The feature that stands out on this site is a tryptophan, held on a strand among polar and charged neighbors. It belongs to a cupin 2 conserved barrel domain protein from Terriglobia, and cupins are named for their barrel-shaped fold. The binder was a helical miniprotein of 94 residues. Every structure and outcome below was computed by a model; none was measured in a laboratory.

Target sequence: MHRLLLAALFAATSLNGADGRIRIDNDFVRVIHAVTQPHVKGPMHRHELNRVIVYLDAGDLTVVSQDGHKDEQHWKAGQVAWAPAGGMHTSENVGAGPFRLVEVEIKRPAPAAAPVRKPALDPVAIDPRHNILLFDNPQVRVFRSWREPGGTEKMHEHTGSGRLVVLLTNLDAQIKAPDGAATPQHGTAGDVLWSGPVTHAATNTGSQRFEMVVIEIK

Starting binder sequence: DLEELEKLFKESLQSVLNNNAKSGEEYKIQAQTAASNLFSIILDLEDSDEALDFAKKMFDYALDRYPEEYKEEAKEVFDEKLDSMKNYFEARDE

Computed backbone of the complex, before any changes:
């Protein structure tokens, strides 16, 4: 009757008043692709988990809090936001067309101690020109990563519980392990990819610059 | 063009500051959010010197609106982000 339906309605309607599709639901994250239709006002809702939101398209939202306060938001494609849990609100896409976003709910509380990073293997430390730190808080570290065609990353390590990657562009890459094993990887703009801790280096084997948002779960 | 970007940043900053932070950690998260919003606004600008000058001005504006006891921490975040932006534009422009 309604237990399963209620859970689906909660997940879909609580995101932003739009249709959401769960892409990943593991022990660490729940990842939802949403398409927000213009002029559809979602129901009053609140979020139980802190989130990272990646806006795949530019878009305009009006968020109205329970007390009636309006927040008018203007997002650019590829923009990333930290969204704390709580707050009762509604939202509406007030732009001319639909826009896509990825909502990453963080299931795990902050660990007692931050993951230990080896400076010589930390992507943000060893290549700050191509790994642009956005946030570093107790639950996550988030950076934007990019590479020109033919470019090769230095060998680097992703630590912590694992990471979610949100592709901002198509991806054509060769991924090298420390032992030299190489594997192709391909993806499409908007794709989400989960992986556990790893040490690797990617080469851009495509004809265009690739970009992604990397969300490391601590 | 810059006038429009300035409006966008200032509106986004007001939203960030309205979250009523209650601790140094929450103010640090606010500063990171404001800095990341600014990066998103300027990363596609063709003139990197103009973009960096604009970013410095916007960080000065944001810092002026921070509570006095947290300005030093916010400034550290903004200074680190300016260096990060400079690194990005230098690589992009090569």
């Amino acid at each position: 009757m309604h237990r399963l339906l209620l859970a689906a309605l909660f997940a879909a309607t609580s995101l932003n008043g739009a249709d959401g599709r769960i892409r990943i639901d593991n022990d660490f994250v729940r990842v939802i692709h949403a398409v927000t239709q213009p002029h559809v006002k979602g129901p009053m809702h609140r979020h139980e988990l802190n989130r990272v939101i990646v806006y795949l398209d530019a878009g305009d939202l009006t968020v109205v809090s329970q007390d009636g306060h309006k927040d008018e938001q203007h997002w650019k494609a590829g923009q990333v936001a930290w969204a704390p849990a709580g707050g009762m609100h509604t939202s509406e896409n007030v732009g001319a067309g639909p826009f896509r976003l990825v909502e990453v709910e963080i299931k795990r509380p902050a660990p007692a101690a931050a993951p230990v990073r080896k400076p010589a293997l930390d992507p943000v430390a060893i290549d700050p020109r191509h790994n642009i730190l956005l946030f570093d808080n107790p639950q996550v570290r988030v950076f934007r990563s990019w590479r020109e065609p033919g470019g090769t990353e230095k060998m680097h390590e992703h630590t912590g519980s694992g990471r979610l990657v949100v592709l901002l562009t198509n991806l054509d890459a060769q991924i090298k392990a420390p032992d030299g094993a190489a594997t192709p990887q391909h993806g499409t703009a908007g794709d989400v990819l989960w992986s556990g801790p790893v040490t690797h280096a990617a080469t851009n084997t495509g004809s265009q610059r690739f970009e992604m948002v990397v969300i490391e779960i601590k | 063009d810059l006038e429009e970007l300035e409006k966008l940043f200032k509106e986004s900053l007001q939203s960030v500051l309205n979250n009523n932070a209650k601790s140094g950690e929450e103010y640090k998260i606010q500063a990171q959010t404001a800095a990341s919003n600014l990066f998103s606004i300027i990363l596609d600008l063709e003139d990197s010197d103009e973009a960096l000058d604009f970013a410095k001005k916007m960080f000065d504006y944001a810092l002026d609106r921070y509570p006095e006891e947290y300005k030093e921490e916010a400034k550290e975040v903004f200074d680190e982000k300016l260096d990060s932006m400079k690194n990005y534009f230098e690589a992009r422009d090569e």

The tryptophan is Trp82 of the target. Around it lie the strand residues Asp71, His74 and Gln79, a greasy stretch from Ile132 to Phe135, and the loop residues Arg129 and Pro138. The starting binder met this surface with helices 1, 2 and 4. Each trial changed two binder residues and was compared with the incumbent, the best design so far.

## Trial 1: positions 40 and 91

The mutations were serine 40 to aspartate, in helix 2, and alanine 91 to lysine, near the end of helix 4. Ser40 had rested against target Gln79, and Ala91 against target Arg129 and Trp146.

Predicted affinity decreased sharply, and the incumbent stayed. The model gave no placement reliable enough to read new contacts from. One likely problem is that lysine brought a positive charge close to Arg129, which is also positive.

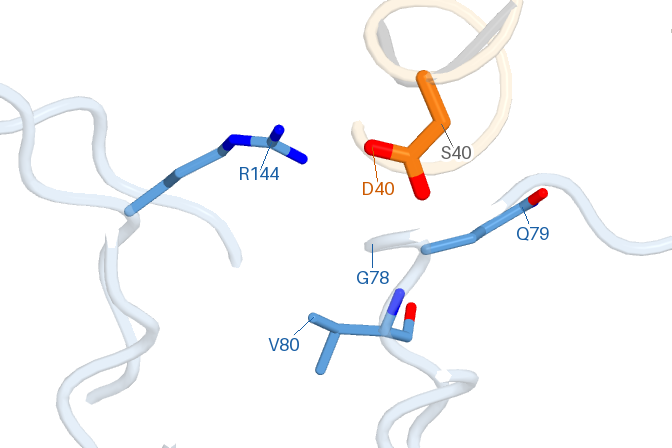
Serine 40 to aspartate, laid onto the earlier design's pose, with target Gly78, Gln79, Val80 and Arg144; the old side chain is gray, the new one orange and the target blue. Throughout, dashed lines are the polar contacts of just the one model drawn; the text counts only contacts that most of the models share.

## Trial 2: positions 25 and 92

Here the mutations were glutamate 25 to leucine, at the start of helix 2, and arginine 92 to methionine, in helix 4. Glu25 had lain against target Pro138; Arg92 had made only slight contact with Trp146 and Arg209.

The pair came out behind in the prediction, so neither mutation was kept. Yet Leu25 held its place on Pro138, Met92 sat more firmly against Trp146 and Arg209, and binder Asp44 gained a salt bridge with target Lys76. These contacts do not explain the loss.

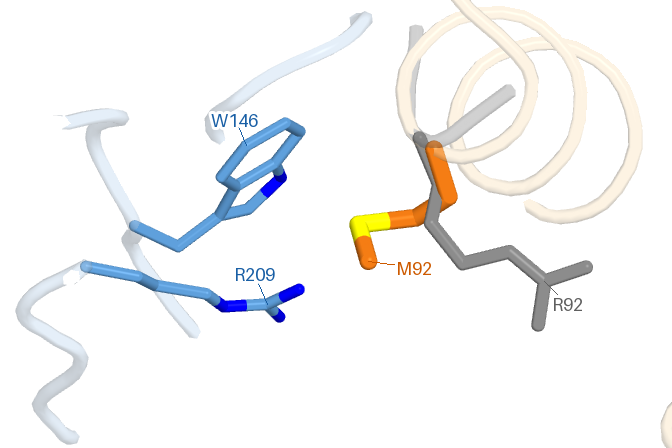
Arginine 92 to methionine, beside target Trp146 and Arg209.

## Trial 3: positions 11 and 32

Glutamate 11 became glutamine in helix 1, and glutamine 32 became valine in helix 2. Glu11 had touched target His74 only lightly. Gln32 had rested on Phe135 and hydrogen-bonded to the backbone of Asp136.

The pair was predicted to be very harmful, and the incumbent stood. No trustworthy pose came back. Valine's side chain cannot hydrogen-bond, so the link to Asp136 was probably missed.

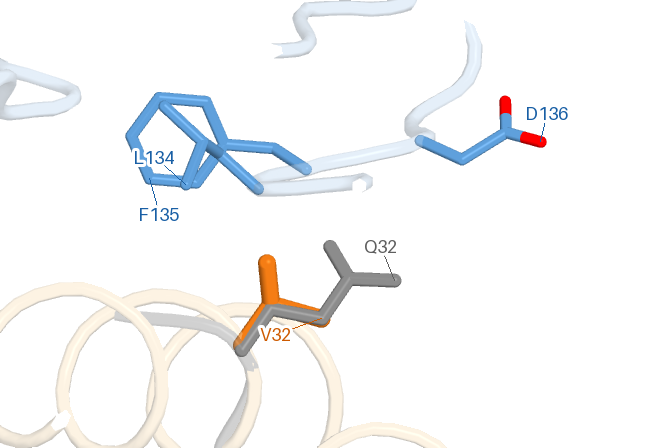
Glutamine 32 to valine, laid onto the earlier design's pose, with target Leu134, Phe135 and Asp136.

## Trial 4: positions 8 and 91

The mutations were leucine 8 to phenylalanine, early in helix 1, and alanine 91 to serine, in helix 4. Leu8 had covered target His74; Ala91 had sat against Arg129 and Trp146.

Predicted binding was greatly reduced, leaving the incumbent in place. With no dependable pose, the contacts could not be compared, and the trial cannot say which mutation did the damage.

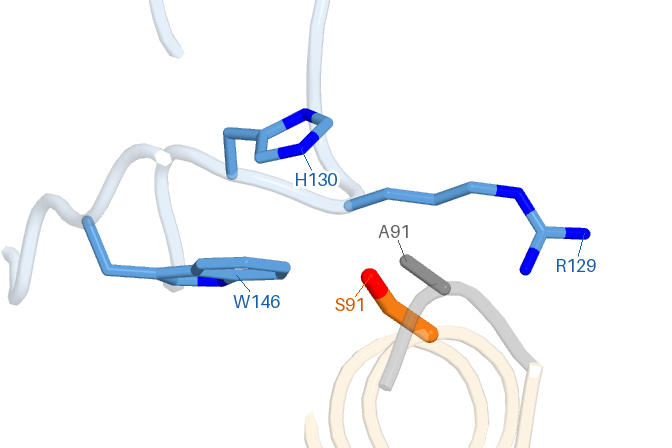
Alanine 91 to serine, near target Arg129, His130 and Trp146.

## Trial 5: positions 32 and 91

Glutamine 32 became methionine and alanine 91 became tryptophan. The old Gln32 had touched Phe135 and hydrogen-bonded to the backbone of Asp136, while Ala91 had met Arg129 and Trp146.

Predicted affinity again fell by a large margin, and nothing was carried forward. The model did not settle on a believable interface. Tryptophan is far bulkier than alanine, and may not have fitted the space at position 91.

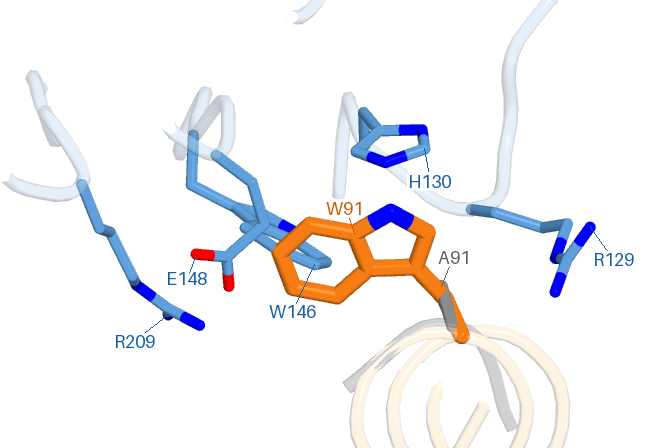
Alanine 91 to tryptophan, laid onto the earlier design's pose, with target Arg129, His130, Trp146, Glu148 and Arg209.

## Trial 6: positions 25 and 36

Glutamate 25 to leucine returned, now beside serine 36 to alanine, in the middle of helix 2. Glu25 had touched Pro138. Ser36 had lain against target Leu134 and hydrogen-bonded to its backbone.

This pair came out ahead in the prediction, and both mutations joined the incumbent. Leu25 stayed on Pro138, while Ala36 gave up the hydrogen bond and touched both Leu134 and Phe135. A nonpolar side chain probably suits that greasy patch, though the trial does not separate the two mutations.

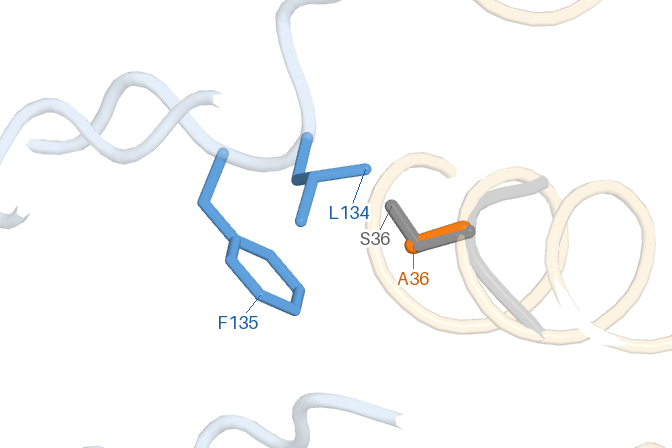
Serine 36 to alanine, facing target Leu134 and Phe135.

## Trial 7: positions 29 and 36

The mutations were isoleucine 29 to alanine, in helix 2, and alanine 36 back to serine. Ile29 had covered target Trp82 and Asn137; Ala36 had touched Leu134 and Phe135.

Predicted binding was far weaker, so the incumbent held. Ser36 recovered its hydrogen bond to the backbone of Leu134 but lost Phe135, and Ala29 reached nothing consistently. Alanine was probably too small to cover Trp82.

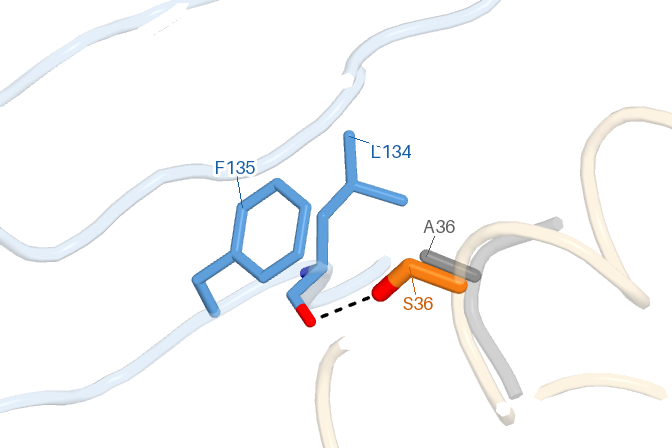
Alanine 36 to serine, facing target Leu134 and Phe135.

## Trial 8: positions 12 and 15

Both mutations were in helix 1: serine 12 to glutamine and serine 15 to threonine. Ser12 had made no lasting contact with the target, and Ser15 had hydrogen-bonded to Asp71.

The pair was predicted to be helpful, and both were carried forward. Gln12 hydrogen-bonded to Gln79 and to the backbone of His74, and lay against Trp75. Thr15 kept its bond to Asp71 and touched it more closely. Gln32 also came to rest on Asp136. Glutamine's longer polar side chain likely reached partners that serine could not.

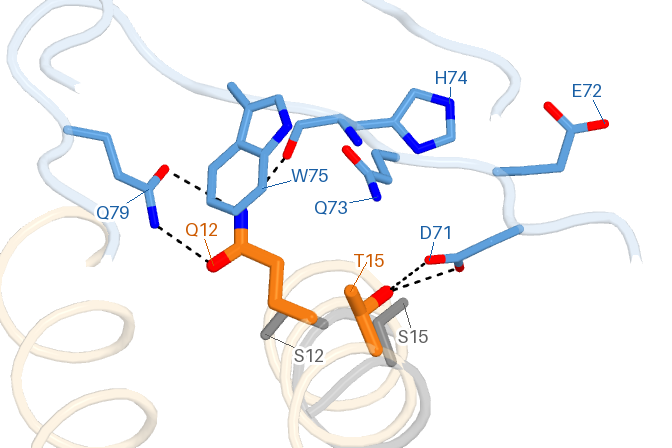
Serine 12 to glutamine and serine 15 to threonine, with target Asp71, Glu72, Gln73, His74, Trp75 and Gln79.

## Trial 9: positions 11 and 40

Glutamate 11 became glutamine and serine 40 became phenylalanine. Glu11 had only brushed target Glu72 and His74; Ser40 had rested on Gln79.

Predicted affinity decreased, and the incumbent was unchanged. Phe40 spread over Gly78, Gln79, Val80, Leu134 and Arg144, and binder Asn18 gained a hydrogen bond to His69, but Tyr88 lost its packing against Arg209. More contact did not mean better predicted binding, and the contact list does not say why.

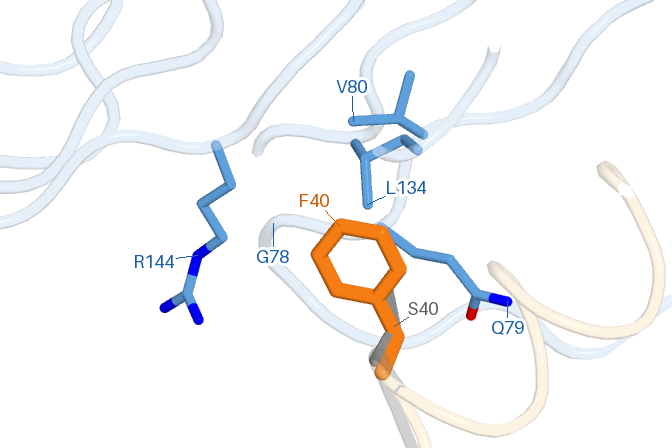
Serine 40 to phenylalanine, among target Gly78, Gln79, Val80, Leu134 and Arg144.

## Trial 10: positions 11 and 82

Glutamate 11 to glutamine was tried again, this time with leucine 82 to methionine in helix 4. Glu11 had its light contact with Glu72 and His74, and Leu82 had no steady contact with the target.

Predicted binding was essentially unchanged, so the incumbent was kept. Gln11 settled more closely on His74, and Met82 still met nothing on the target. Together the two look harmless, perhaps because neither position carried much of the interface.

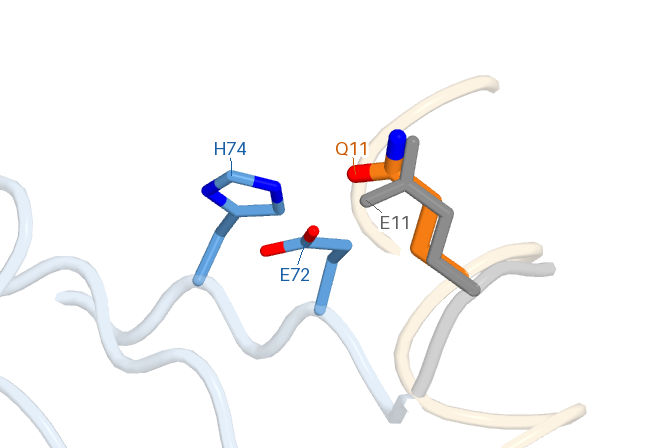
Glutamate 11 to glutamine, near target Glu72 and His74.

## Trial 11: positions 39 and 91

Phenylalanine 39, in helix 2, became asparagine, and alanine 91 became valine. Phe39 had covered target Ile132; Ala91 had touched Arg129 and Trp146.

The design came out far behind in the prediction and was dropped. No pose was firm enough to interpret. Polar asparagine is a poor match for greasy Ile132, which may be part of the reason.

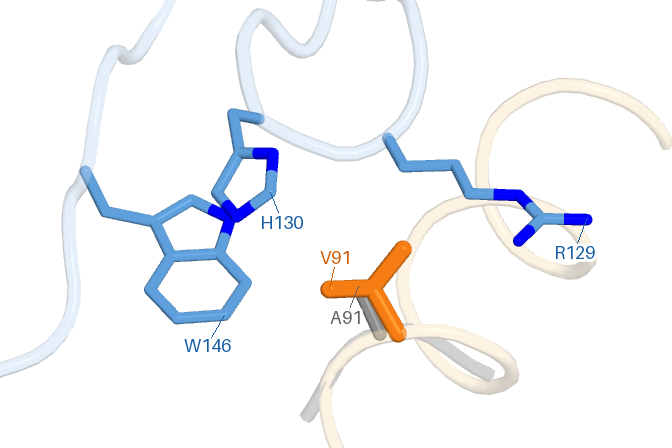
Alanine 91 to valine, near target Arg129, His130 and Trp146.

## Trial 12: positions 29 and 91

Isoleucine 29 became glutamine and alanine 91 became glutamate. Ile29 had covered Trp82 and Asn137, and Ala91 had sat on Arg129 and Trp146.

Predicted affinity dropped heavily, and the incumbent remained. Glu91 did form a salt bridge with Arg129 and a hydrogen bond to His130, and binder Glu90 also paired with Arg129. However, Gln29 lost Trp82, Gln32 lost its packing on Asp136, and Tyr88 lost its packing on Arg209. Glu91 also came close to target Glu148, and that clash of like charges may have offset its gains.

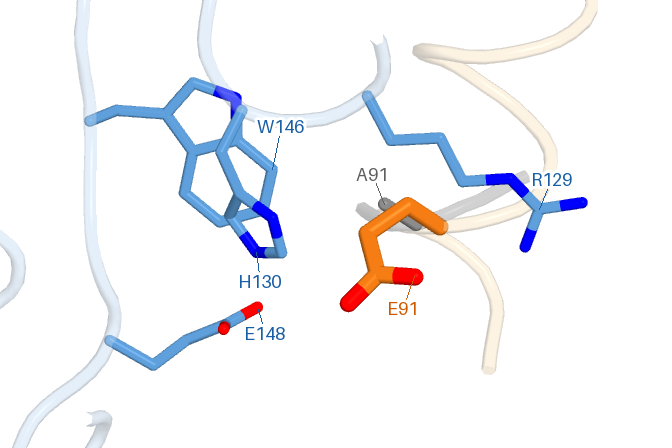
Alanine 91 to glutamate, near target Arg129, His130, Trp146 and Glu148.

## Trial 13: positions 29 and 40

The mutations were isoleucine 29 to tyrosine and serine 40 to aspartate. Ile29 had touched Trp82 and Asn137; Ser40 had touched Gln79.

The pair was predicted to be harmful, and the incumbent stayed. Asp40 formed a salt bridge with Arg144 and a hydrogen bond to the backbone of Val80. Tyr29 met Asn137 and Pro138 but not Trp82, while Leu25 lost Pro138 and Asn37 lost its hydrogen bond to Gln79. The new charge pair probably did not repay those losses.

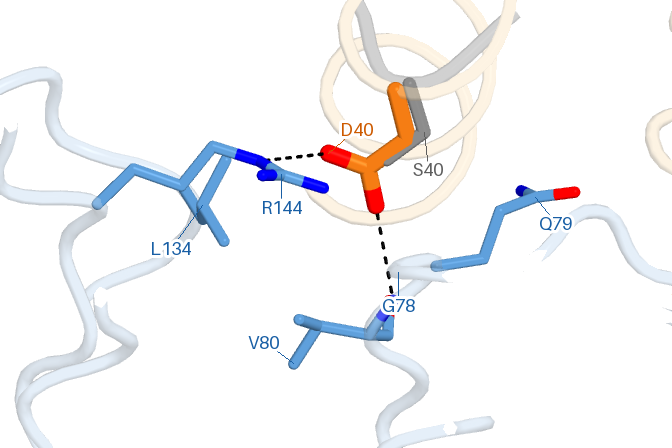
Serine 40 to aspartate, among target Gly78, Gln79, Val80, Leu134 and Arg144.

## Trial 14: positions 19 and 33

Asparagine 19 became glutamine in helix 1, and threonine 33 became serine in helix 2. Asn19 had made slight contact with target Pro84, and Thr33 with Trp82.

Predicted binding was improved, and both mutations were carried forward. Gln19 lay more fully against Pro84, and Ser33 lightly touched Trp82 and Phe135. Glu11, itself unaltered, now rested on His74 and hydrogen-bonded to its backbone. Glutamine's extra length likely helped it cover Pro84, but the share due to each mutation is unknown.

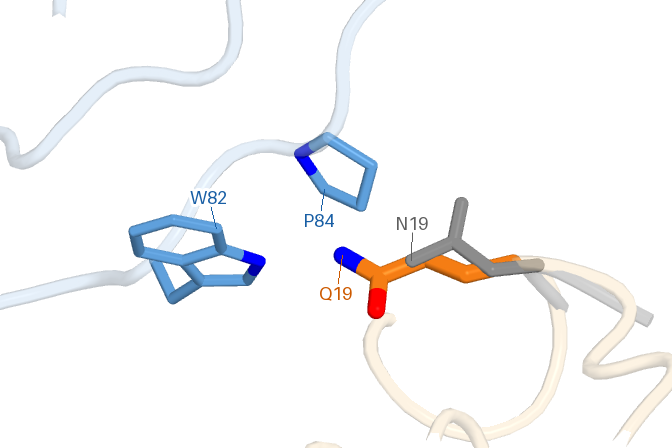
Asparagine 19 to glutamine, near target Trp82 and Pro84.

## Trial 15: positions 88 and 90

Two neighbors in helix 4 changed: tyrosine 88 to aspartate and glutamate 90 to tyrosine. Tyr88 had covered Ile132, Trp146 and Arg209 and hydrogen-bonded to Arg209; Glu90 had touched Arg129 slightly.

Predicted affinity decreased by a large margin, and the incumbent was retained. Asp88 made only faint contact with Pro128 and Ile132, and Tyr90 found no steady partner. Glu11 lost its contacts with His74. Ile29 gained Pro138, the backbone of Ile41 bonded to Lys76, and Lys81 bonded to the backbone of Leu134. Small, charged aspartate probably could not replace tyrosine's broad aromatic surface.

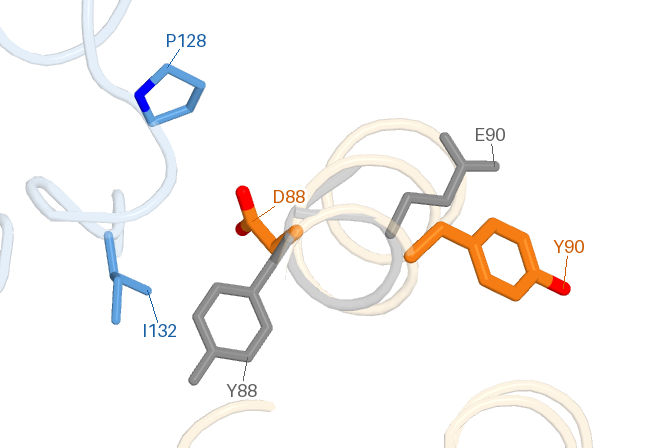
Tyrosine 88 to aspartate and glutamate 90 to tyrosine, the old binder laid onto the new pose, with target Pro128 and Ile132.

## Trial 16: positions 39 and 91

Phenylalanine 39 became valine, again alongside alanine 91 to valine. Phe39 had covered Ile132, and Ala91 had met Arg129 and Trp146.

This pair came out behind in the prediction, and the incumbent stood. Val39 touched Ile132 and Leu134, and Val91 kept both of alanine's contacts, but Tyr88 lost its packing on Arg209. The contacts alone do not account clearly for the result.

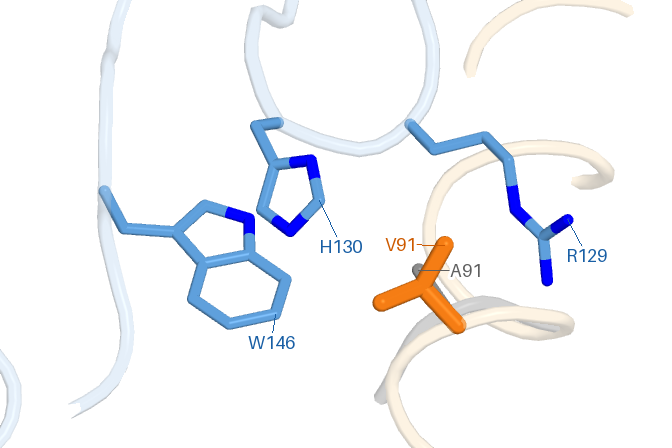
Alanine 91 to valine, near target Arg129, His130 and Trp146.

## The final design

The incumbent after the last trial was the design from trial 14. It carried glutamine 12, threonine 15, glutamine 19, leucine 25, serine 33 and alanine 36, and its predicted binding was far better than the starting design's.

Final binder sequence: DLEELEKLFKEQLQTVLNQNAKSGLEYKIQAQSAAANLFSIILDLEDSDEALDFAKKMFDYALDRYPEEYKEEAKEVFDEKLDSMKNYFEARDE

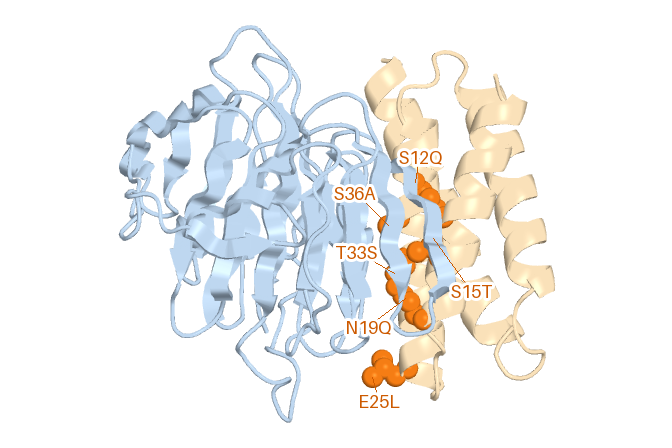
The whole final complex, with the target in pale blue, the binder in pale orange and the side chains that differ from the start as orange spheres.

## What this target wants from a binder

The predictions favor a greasy center in helix 2. Isoleucine at 29 suits Trp82 and Asn137: alanine, glutamine and tyrosine there all sat in losing pairs, and all lost Trp82. Phenylalanine at 39 covers Ile132, and neither asparagine nor valine matched it, though both came with a change at 91. Alanine at 36 and leucine at 25 are favored beside Leu134, Phe135 and Pro138.

Polar reach matters at the edges. Glutamine at 32 should stay, to hold the backbone of Asp136; valine and methionine both fared badly there in pairs. In helix 1, glutamine at 12, threonine at 15 and glutamine at 19 suit His74, Gln79, Asp71 and Pro84, although their separate contributions are unknown.

In helix 4, tyrosine at 88 appears to be an anchor for Ile132, Trp146 and Arg209. Alanine at 91 is best left alone: lysine, serine, tryptophan, valine and glutamate all appeared in losing pairs, so neither size nor charge alone explains the pattern. Serine at 40 also looks worth keeping, since aspartate and phenylalanine gained contacts without gaining predicted affinity.

The broader lesson is to avoid judging a mutation by the number of contacts it adds. A new salt bridge or a larger side chain did not help in the predictions when established contacts were lost elsewhere.